Interviewer: The target is a bacterial 4a-hydroxytetrahydrobiopterin dehydratase: MAENGDVVPAGWEPGKGSLVSISKQYTFDRYGVTRDFLDRVADLSEADGYHPNISFGTTYVNITIDARDGEAIGEADRAFALEVDRLAGEVTS

The starting nanobody, numbered sequentially, is: QVQLVESGGGLVQAGGSLRLSCAASGFTVENENMYWYRQAPGKEREWVAAIDKGTGKTRYADSVKGRFTISRDNAKNTVYLQMNSLKPEDTAVYYCNVLVINADGTPEDYWGQGTQVTVSA

Predicted structure:
Amino acid sequence: MAENGDVVPAGWEPGKGSLVSISKQYTFDRYGVTRDFLDRVADLSEADGYHPNISFGTTYVNITIDARDGEAIGEADRAFALEVDRLAGEVTS
Amino acid sequence: QVQLVESGGGLVQAGGSLRLSCAASGFTVENENMYWYRQAPGKEREWVAAIDKGTGKTRYADSVKGRFTISRDNAKNTVYLQMNSLKPEDTAVYYCNVLVINADGTPEDYWGQGTQVTVSA
Repeated sequence: MAENGDVVPAGWEPGKGSLVSISKQYTFDRYGVTRDFLDRVADLSEADGYHPNISFGTTYVNITIDARDGEAIGEADRAFALEVDRLAGEVTS
Repeated sequence: QVQLVESGGGLVQAGGSLRLSCAASGFTVENENMYWYRQAPGKEREWVAAIDKGTGKTRYADSVKGRFTISRDNAKNTVYLQMNSLKPEDTAVYYCNVLVINADGTPEDYWGQGTQVTVSA
């Protein structure tokens, strides 16, 4: 992979709060898939030691990742975001 | 440098078993989430199994659940995929995958060269 690093991973947006953050909304066909995704994100959080801000309904999940260093979205923040994207792919495959 | 080398593929009859290996170098398998994907001719690469860093918790695609088992041997820095009750639809090139942060600070997916599994009727 020869791409230069990107501050905001593809499909993620800068967060709107006072903290430096990125966020993404995921949508799913039904609650069972939404819950499965949430459970997988919880497992990722436990393994990584980082817990994002999460809001959700029956068919959507909003994930907000705050910059770990408080100043800029870094490599660890981007890596977590990419893993969340992968989890979304797992539940819809 | 991060490298993944798959092995253990081959030709097997339906109902048979194979064990794939993914030898890793340039990182410690226990410290990263590790994945198996597969790609059948003319189809997109699809996720098969995962093992989480640290905890070792495993996840599987519905199509292989109960038949495939992902595991790792941290001493050998190797990840395995035990494939039982193989079906012709399991025929594909199997790839090992990891997302790591490179020395330049960018996250990057690494893939092995793949190992062919062919299941005959």

Designer: Every structure and outcome here is a model's prediction, untested by experiment.

Interviewer: The first round is P107K, in the binder's CDR3. Pro107 rests against the target's Glu75 and Leu82. What happens?

Designer: A large predicted loss, with no reliable binding pose. A flexible, charged lysine probably suits this spot less than a compact, nonpolar ring.

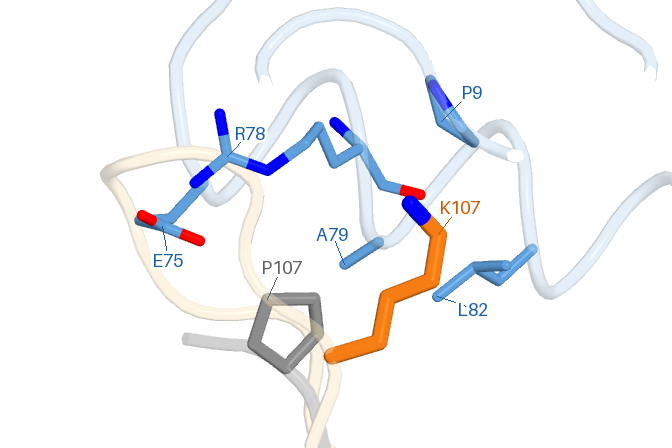
P107K overlaid on the earlier pose near Glu75 and Leu82, with the old side chain gray, the new one orange and target residues blue. The close-ups each come from a single predicted structure, whose polar contacts are dashed; the text follows the consensus of the predictions, so the two can differ.

Interviewer: What about R59E in CDR2? Arg59 forms a salt bridge with the target's Glu90 but also lies against its similarly charged Arg40.

Designer: Predicted affinity falls, and the pose becomes uncertain. Any relief near Arg40 is probably outweighed by facing Glu90 with another acid.

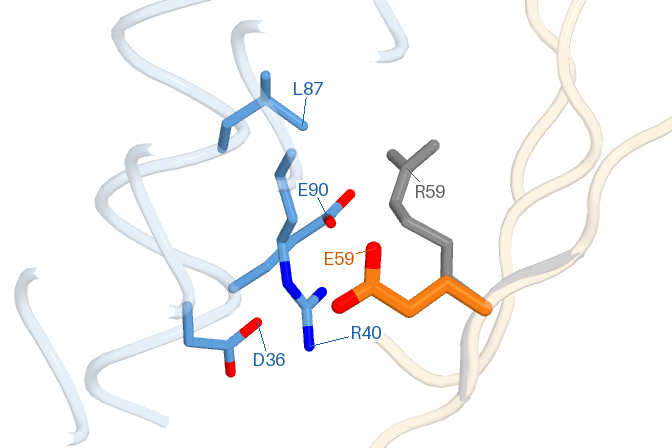
R59E overlaid on the earlier pose, near target Arg40 and Glu90.

Interviewer: And I101V+D109G? In CDR3, Ile101 touches the target's Ala79, and Asp109 pairs with its Arg86.

Designer: Predicted affinity falls sharply, and no convincing complex emerges. Valine has less reach and glycine cannot form a salt bridge, but their effects cannot be separated.

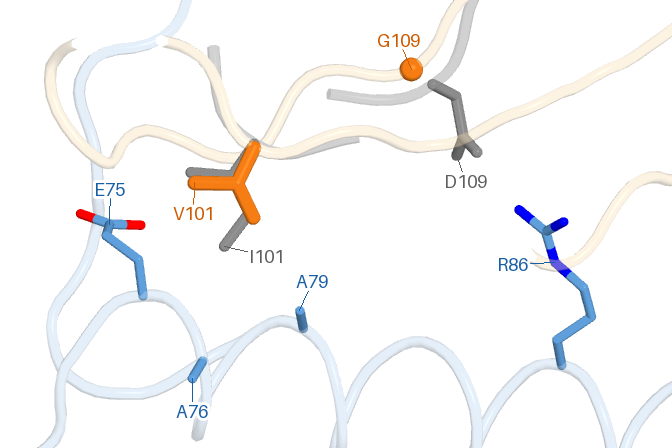
I101V+D109G overlaid on the earlier pose, near target Ala79 and Arg86.

Interviewer: E108D+D109T changes that Arg86 partner along with the binder's Glu108, which grazes the target's Met1.

Designer: The predicted loss is large, leaving no dependable pose. An acid at 108 apparently cannot replace one at 109, though either substitution could be responsible.

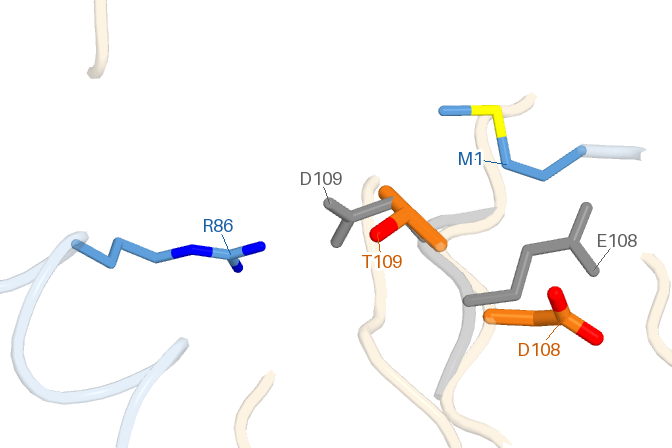
E108D+D109T overlaid on the earlier pose, near target Met1 and Arg86.

Interviewer: N33V+D109Y combines a tyrosine at 109 with a change to CDR1's Asn33, which brushes the target's Leu44 and Glu83.

Designer: Another large predicted loss without a settled pose. Each variant lacking Asp109 suffers, suggesting its salt bridge matters, but each also carries a second substitution.

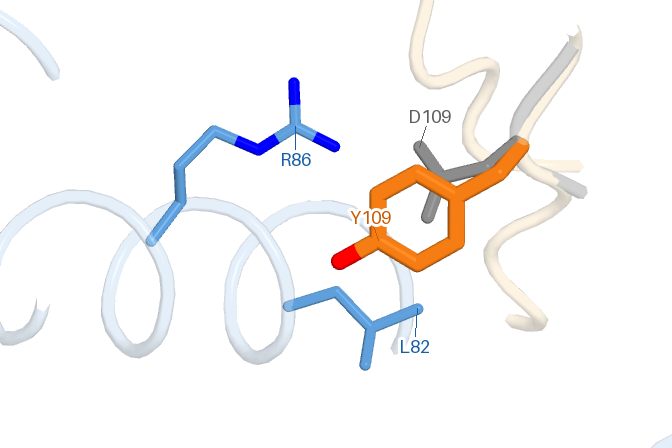
D109Y overlaid on the earlier pose, near target Leu82 and Arg86.

Interviewer: How does G105R fare? Gly105, in CDR3, only just reaches the target's Glu75.

Designer: Predicted affinity rises, making this the incumbent. Arg105 has a backbone hydrogen bond with Glu75, and its positive charge plausibly suits that acidic neighbor too.

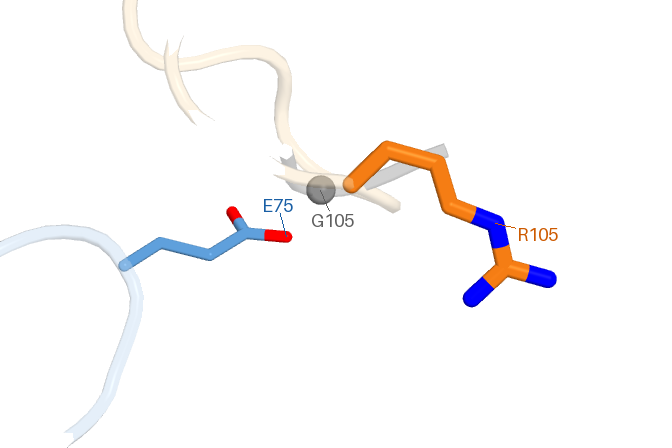
G105R beside target Glu75.

Interviewer: Next is P107I. In the incumbent, Pro107 sits against the target's Glu75, Arg78 and Ala79.

Designer: That brings a predicted loss. Isoleucine touches the same residues, while Arg105 trades its backbone hydrogen bond for packing and a salt bridge with Glu75. These contacts don't clearly explain the decline.

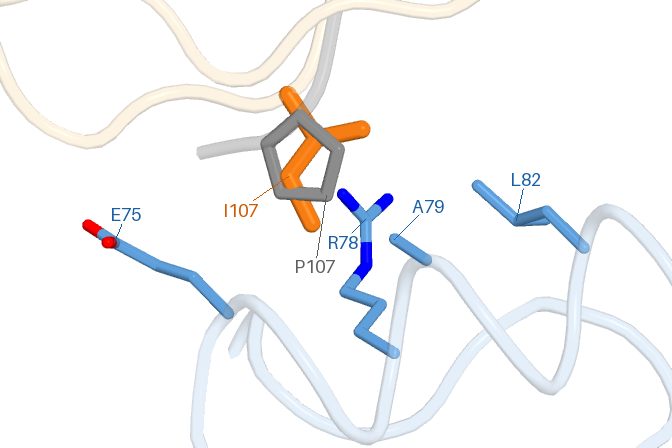
P107I with target Glu75, Arg78, Ala79 and Leu82.

Interviewer: What about N97K? CDR3's Asn97 hydrogen-bonds to the target's Arg86.

Designer: Predicted affinity drops steeply, with no trustworthy pose. Lysine likely replaces a small hydrogen-bond acceptor with a longer side chain that repels arginine.

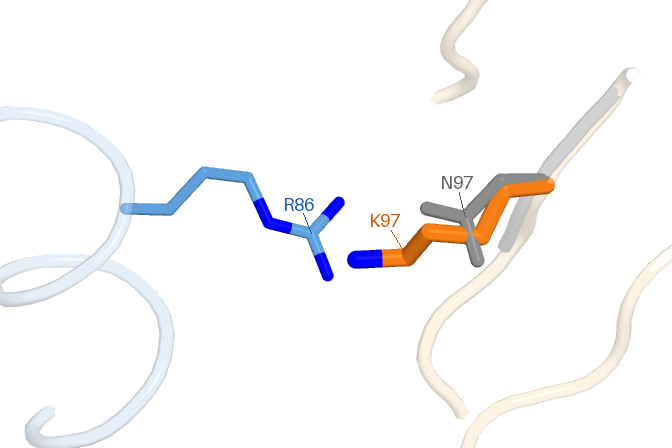
N97K overlaid on the earlier pose, near target Arg86.

Interviewer: D52K changes a CDR2 aspartate that lightly touches the target's Asp43 and Ala47.

Designer: The result is a large predicted loss and an unresolved pose. Opposite charges alone evidently aren't enough; perhaps lysine's long, charged side chain fits poorly here.

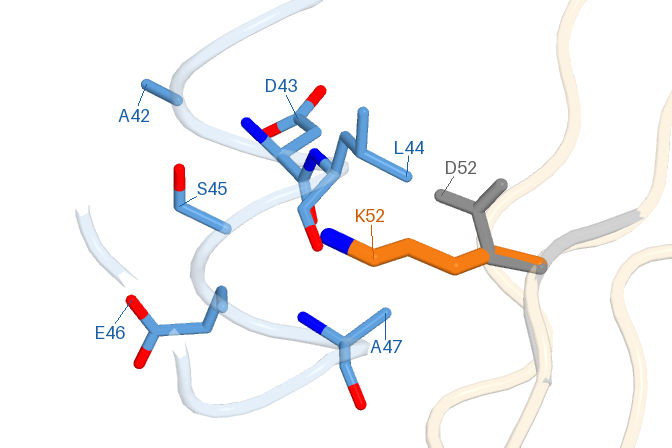
D52K overlaid on the earlier pose, near target Asp43 and Ala47.

Interviewer: And Y35R? CDR1's Tyr35 hydrogen-bonds to the target's Glu83 and leans on its Arg86.

Designer: Predicted affinity falls a long way, and the placement is unreliable. Arginine might pair with Glu83, but probably puts positive charge where the ring meets Arg86.

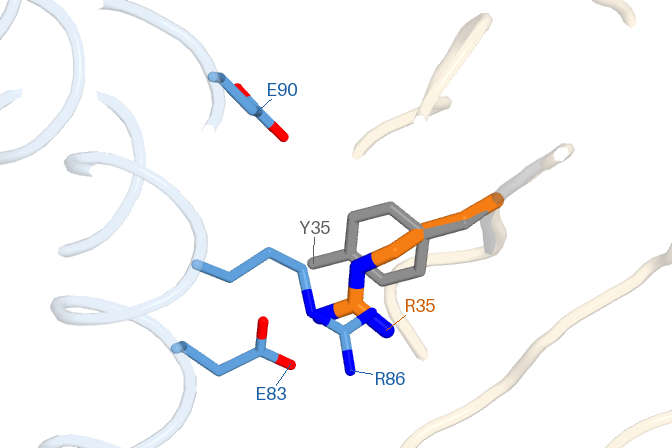
Y35R overlaid on the earlier pose, near target Glu83 and Arg86.

Interviewer: D52L returns to the binder's Asp52, with its faint contacts to Asp43 and Ala47.

Designer: A large predicted gain makes this the incumbent, carrying Arg105 along. Leu52 nestles against both target residues, and the framework's Tyr37 gains a hydrogen bond to Arg86. Given the lysine result, this site seems to prefer nonpolar packing over either charge.

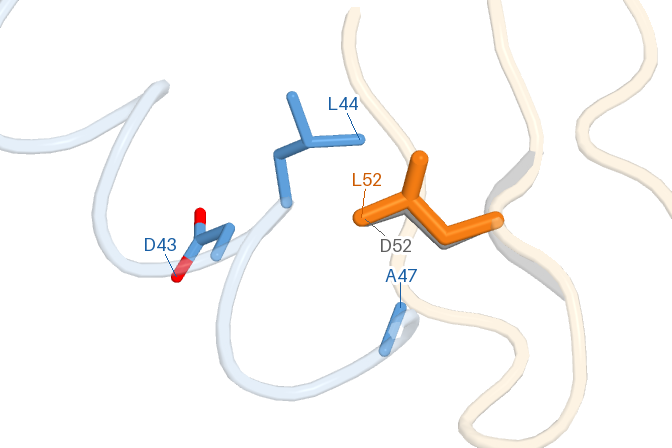
D52L with target Asp43, Leu44 and Ala47.

Interviewer: Now P107I+E108T. Pro107 contacts the target's Glu75, Arg78 and Ala79, while Glu108 has no lasting contact.

Designer: Predicted affinity rises, and both substitutions join the incumbent. Ile107 keeps those partners, Thr108 has none, and Arg105 gains a salt bridge with Glu75. That bridge also appears in the unfavorable P107I round, so the difference could come from Thr108, the Leu52 background or their combination.

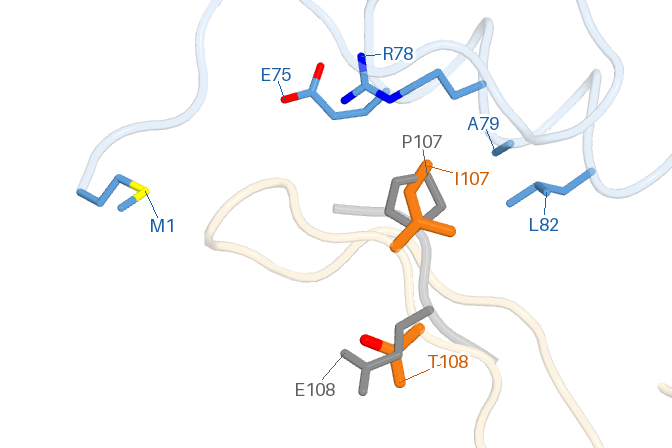
P107I+E108T with target Met1, Glu75, Arg78 and Ala79.

Interviewer: What does I101L do? The binder's Ile101 now touches the target's Glu75 and Ala79.

Designer: It causes a large predicted loss. Leucine keeps Glu75 but loses Ala79. The two side chains are the same size, so isoleucine's particular shape probably matters.

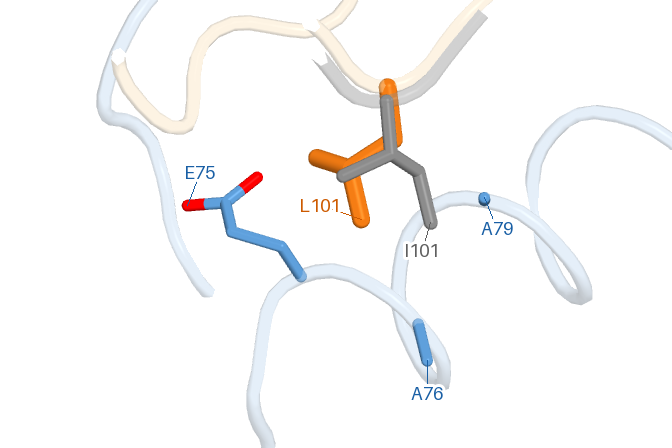
I101L with target Glu75, Ala76 and Ala79.

Interviewer: K57R+I101P changes that isoleucine and CDR2's Lys57, which lies against the target's Asp43 in a salt bridge.

Designer: Predicted affinity plunges, and no clear pose remains. Arginine preserves the charge, whereas proline shortens the side chain and constrains the loop. I suspect proline, but this round cannot isolate it.

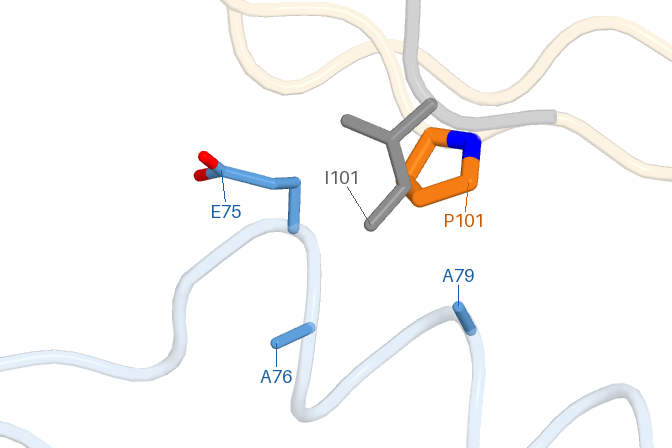
I101P near target Glu75, Ala76 and Ala79.

Interviewer: How about V100L+T106S? Neither CDR3 residue consistently touches the target.

Designer: Predicted affinity is essentially unchanged, so the incumbent stays. Neither replacement makes a stable contact, which may explain the tolerance, although Ile107 picks up the target's Leu82.

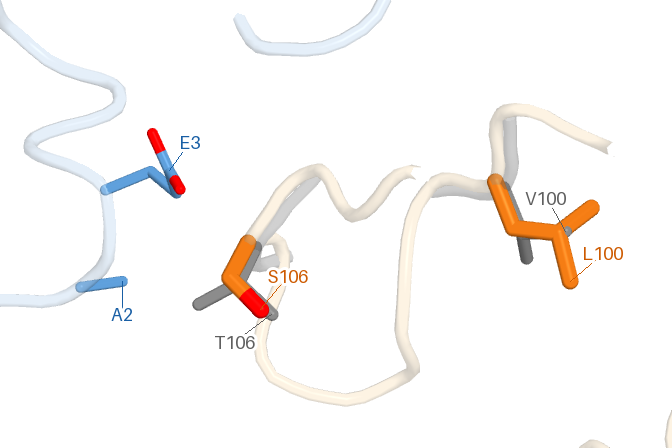
V100L+T106S with target Ala2 and Glu3.

Interviewer: K57F replaces the binder's lysine partner for Asp43 with an aromatic ring.

Designer: There is a predicted loss. Phe57 touches the target's Asp43 and Glu46, but the extra packing apparently cannot repay the missing salt bridge.

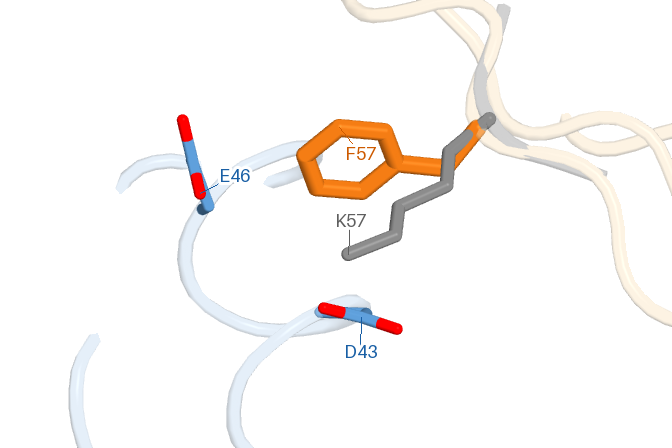
K57F with target Asp43 and Glu46.

Interviewer: And Y35D, at the binder's tyrosine that engages Glu83 and Arg86?

Designer: The predicted loss is large, with no credible pose. Aspartate is short and may repel Glu83. Since both charges fare badly here, the neutral ring and its hydroxyl probably matter.

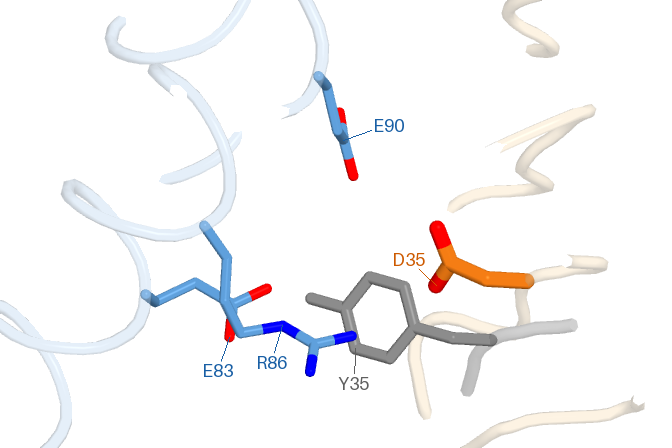
Y35D overlaid on the earlier pose, near target Glu83 and Arg86.

Interviewer: What follows from N97W, at the binder's asparagine that hydrogen-bonds to Arg86?

Designer: Predicted affinity falls heavily. Trp97 presses against Arg86 without that hydrogen bond, and the Asp109–Arg86 and Arg59–Glu90 salt bridges disappear. New binder-to-target contacts form, Asn33 to Glu83, Trp47 to Arg40 and Arg59 to Asp43, but don't compensate. The bulk probably shifts the interface; like lysine, tryptophan seems too big here.

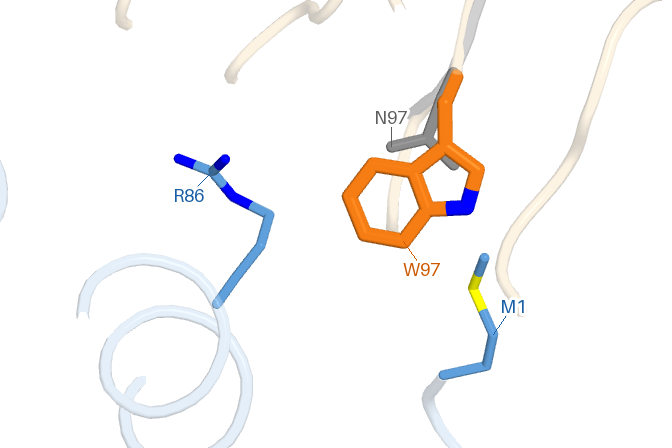
N97W with target Met1 and Arg86.

Interviewer: Which design is best overall?

Designer: The incumbent carrying D52L+G105R+P107I+E108T, with a confidently modelled interface and a large predicted gain over the start: QVQLVESGGGLVQAGGSLRLSCAASGFTVENENMYWYRQAPGKEREWVAAILKGTGKTRYADSVKGRFTISRDNAKNTVYLQMNSLKPEDTAVYYCNVLVINADRTITDYWGQGTQVTVSA

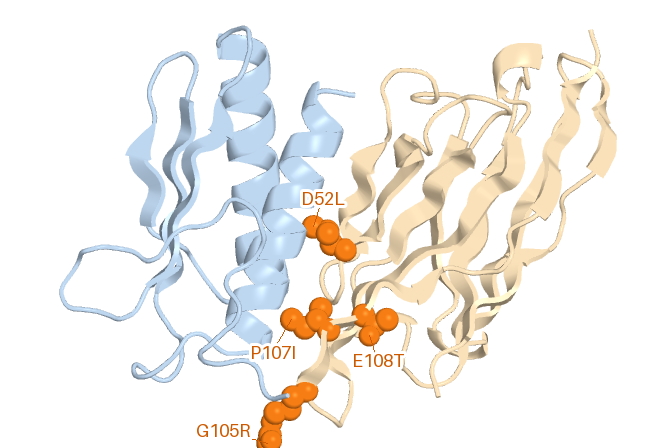
The final complex, with the target pale blue, the binder pale orange and side chains differing from the start as orange spheres.

Interviewer: What does this target want from a binder?

Designer: The predictions favor matching charges and close-fitting side chains along its helices. Around the target's Arg86, they favor the binder's small, polar Asn97, acidic Asp109 and aromatic Tyr35, which also bonds to Glu83, with Tyr37 adding a hydrogen bond.

The target's acids are met by the binder's positive residues: Asp43 by Lys57, Glu75 by Arg105, Glu90 by Arg59 and Asp48 by Lys53, although that position is never varied. Nonpolar packing comes from Leu52 beside the target's Ala47, and from Leu99, Ile101 and Ile107 around its Ala79, though Ile107 is favored only together with Thr108 and Leu52.

The predictions argue against charge at binder positions 35 and 52, lysine at 107, larger residues at 97 and reshaping Ile101. They also discourage giving up the salt bridges at 57, 59 and, less certainly, 109.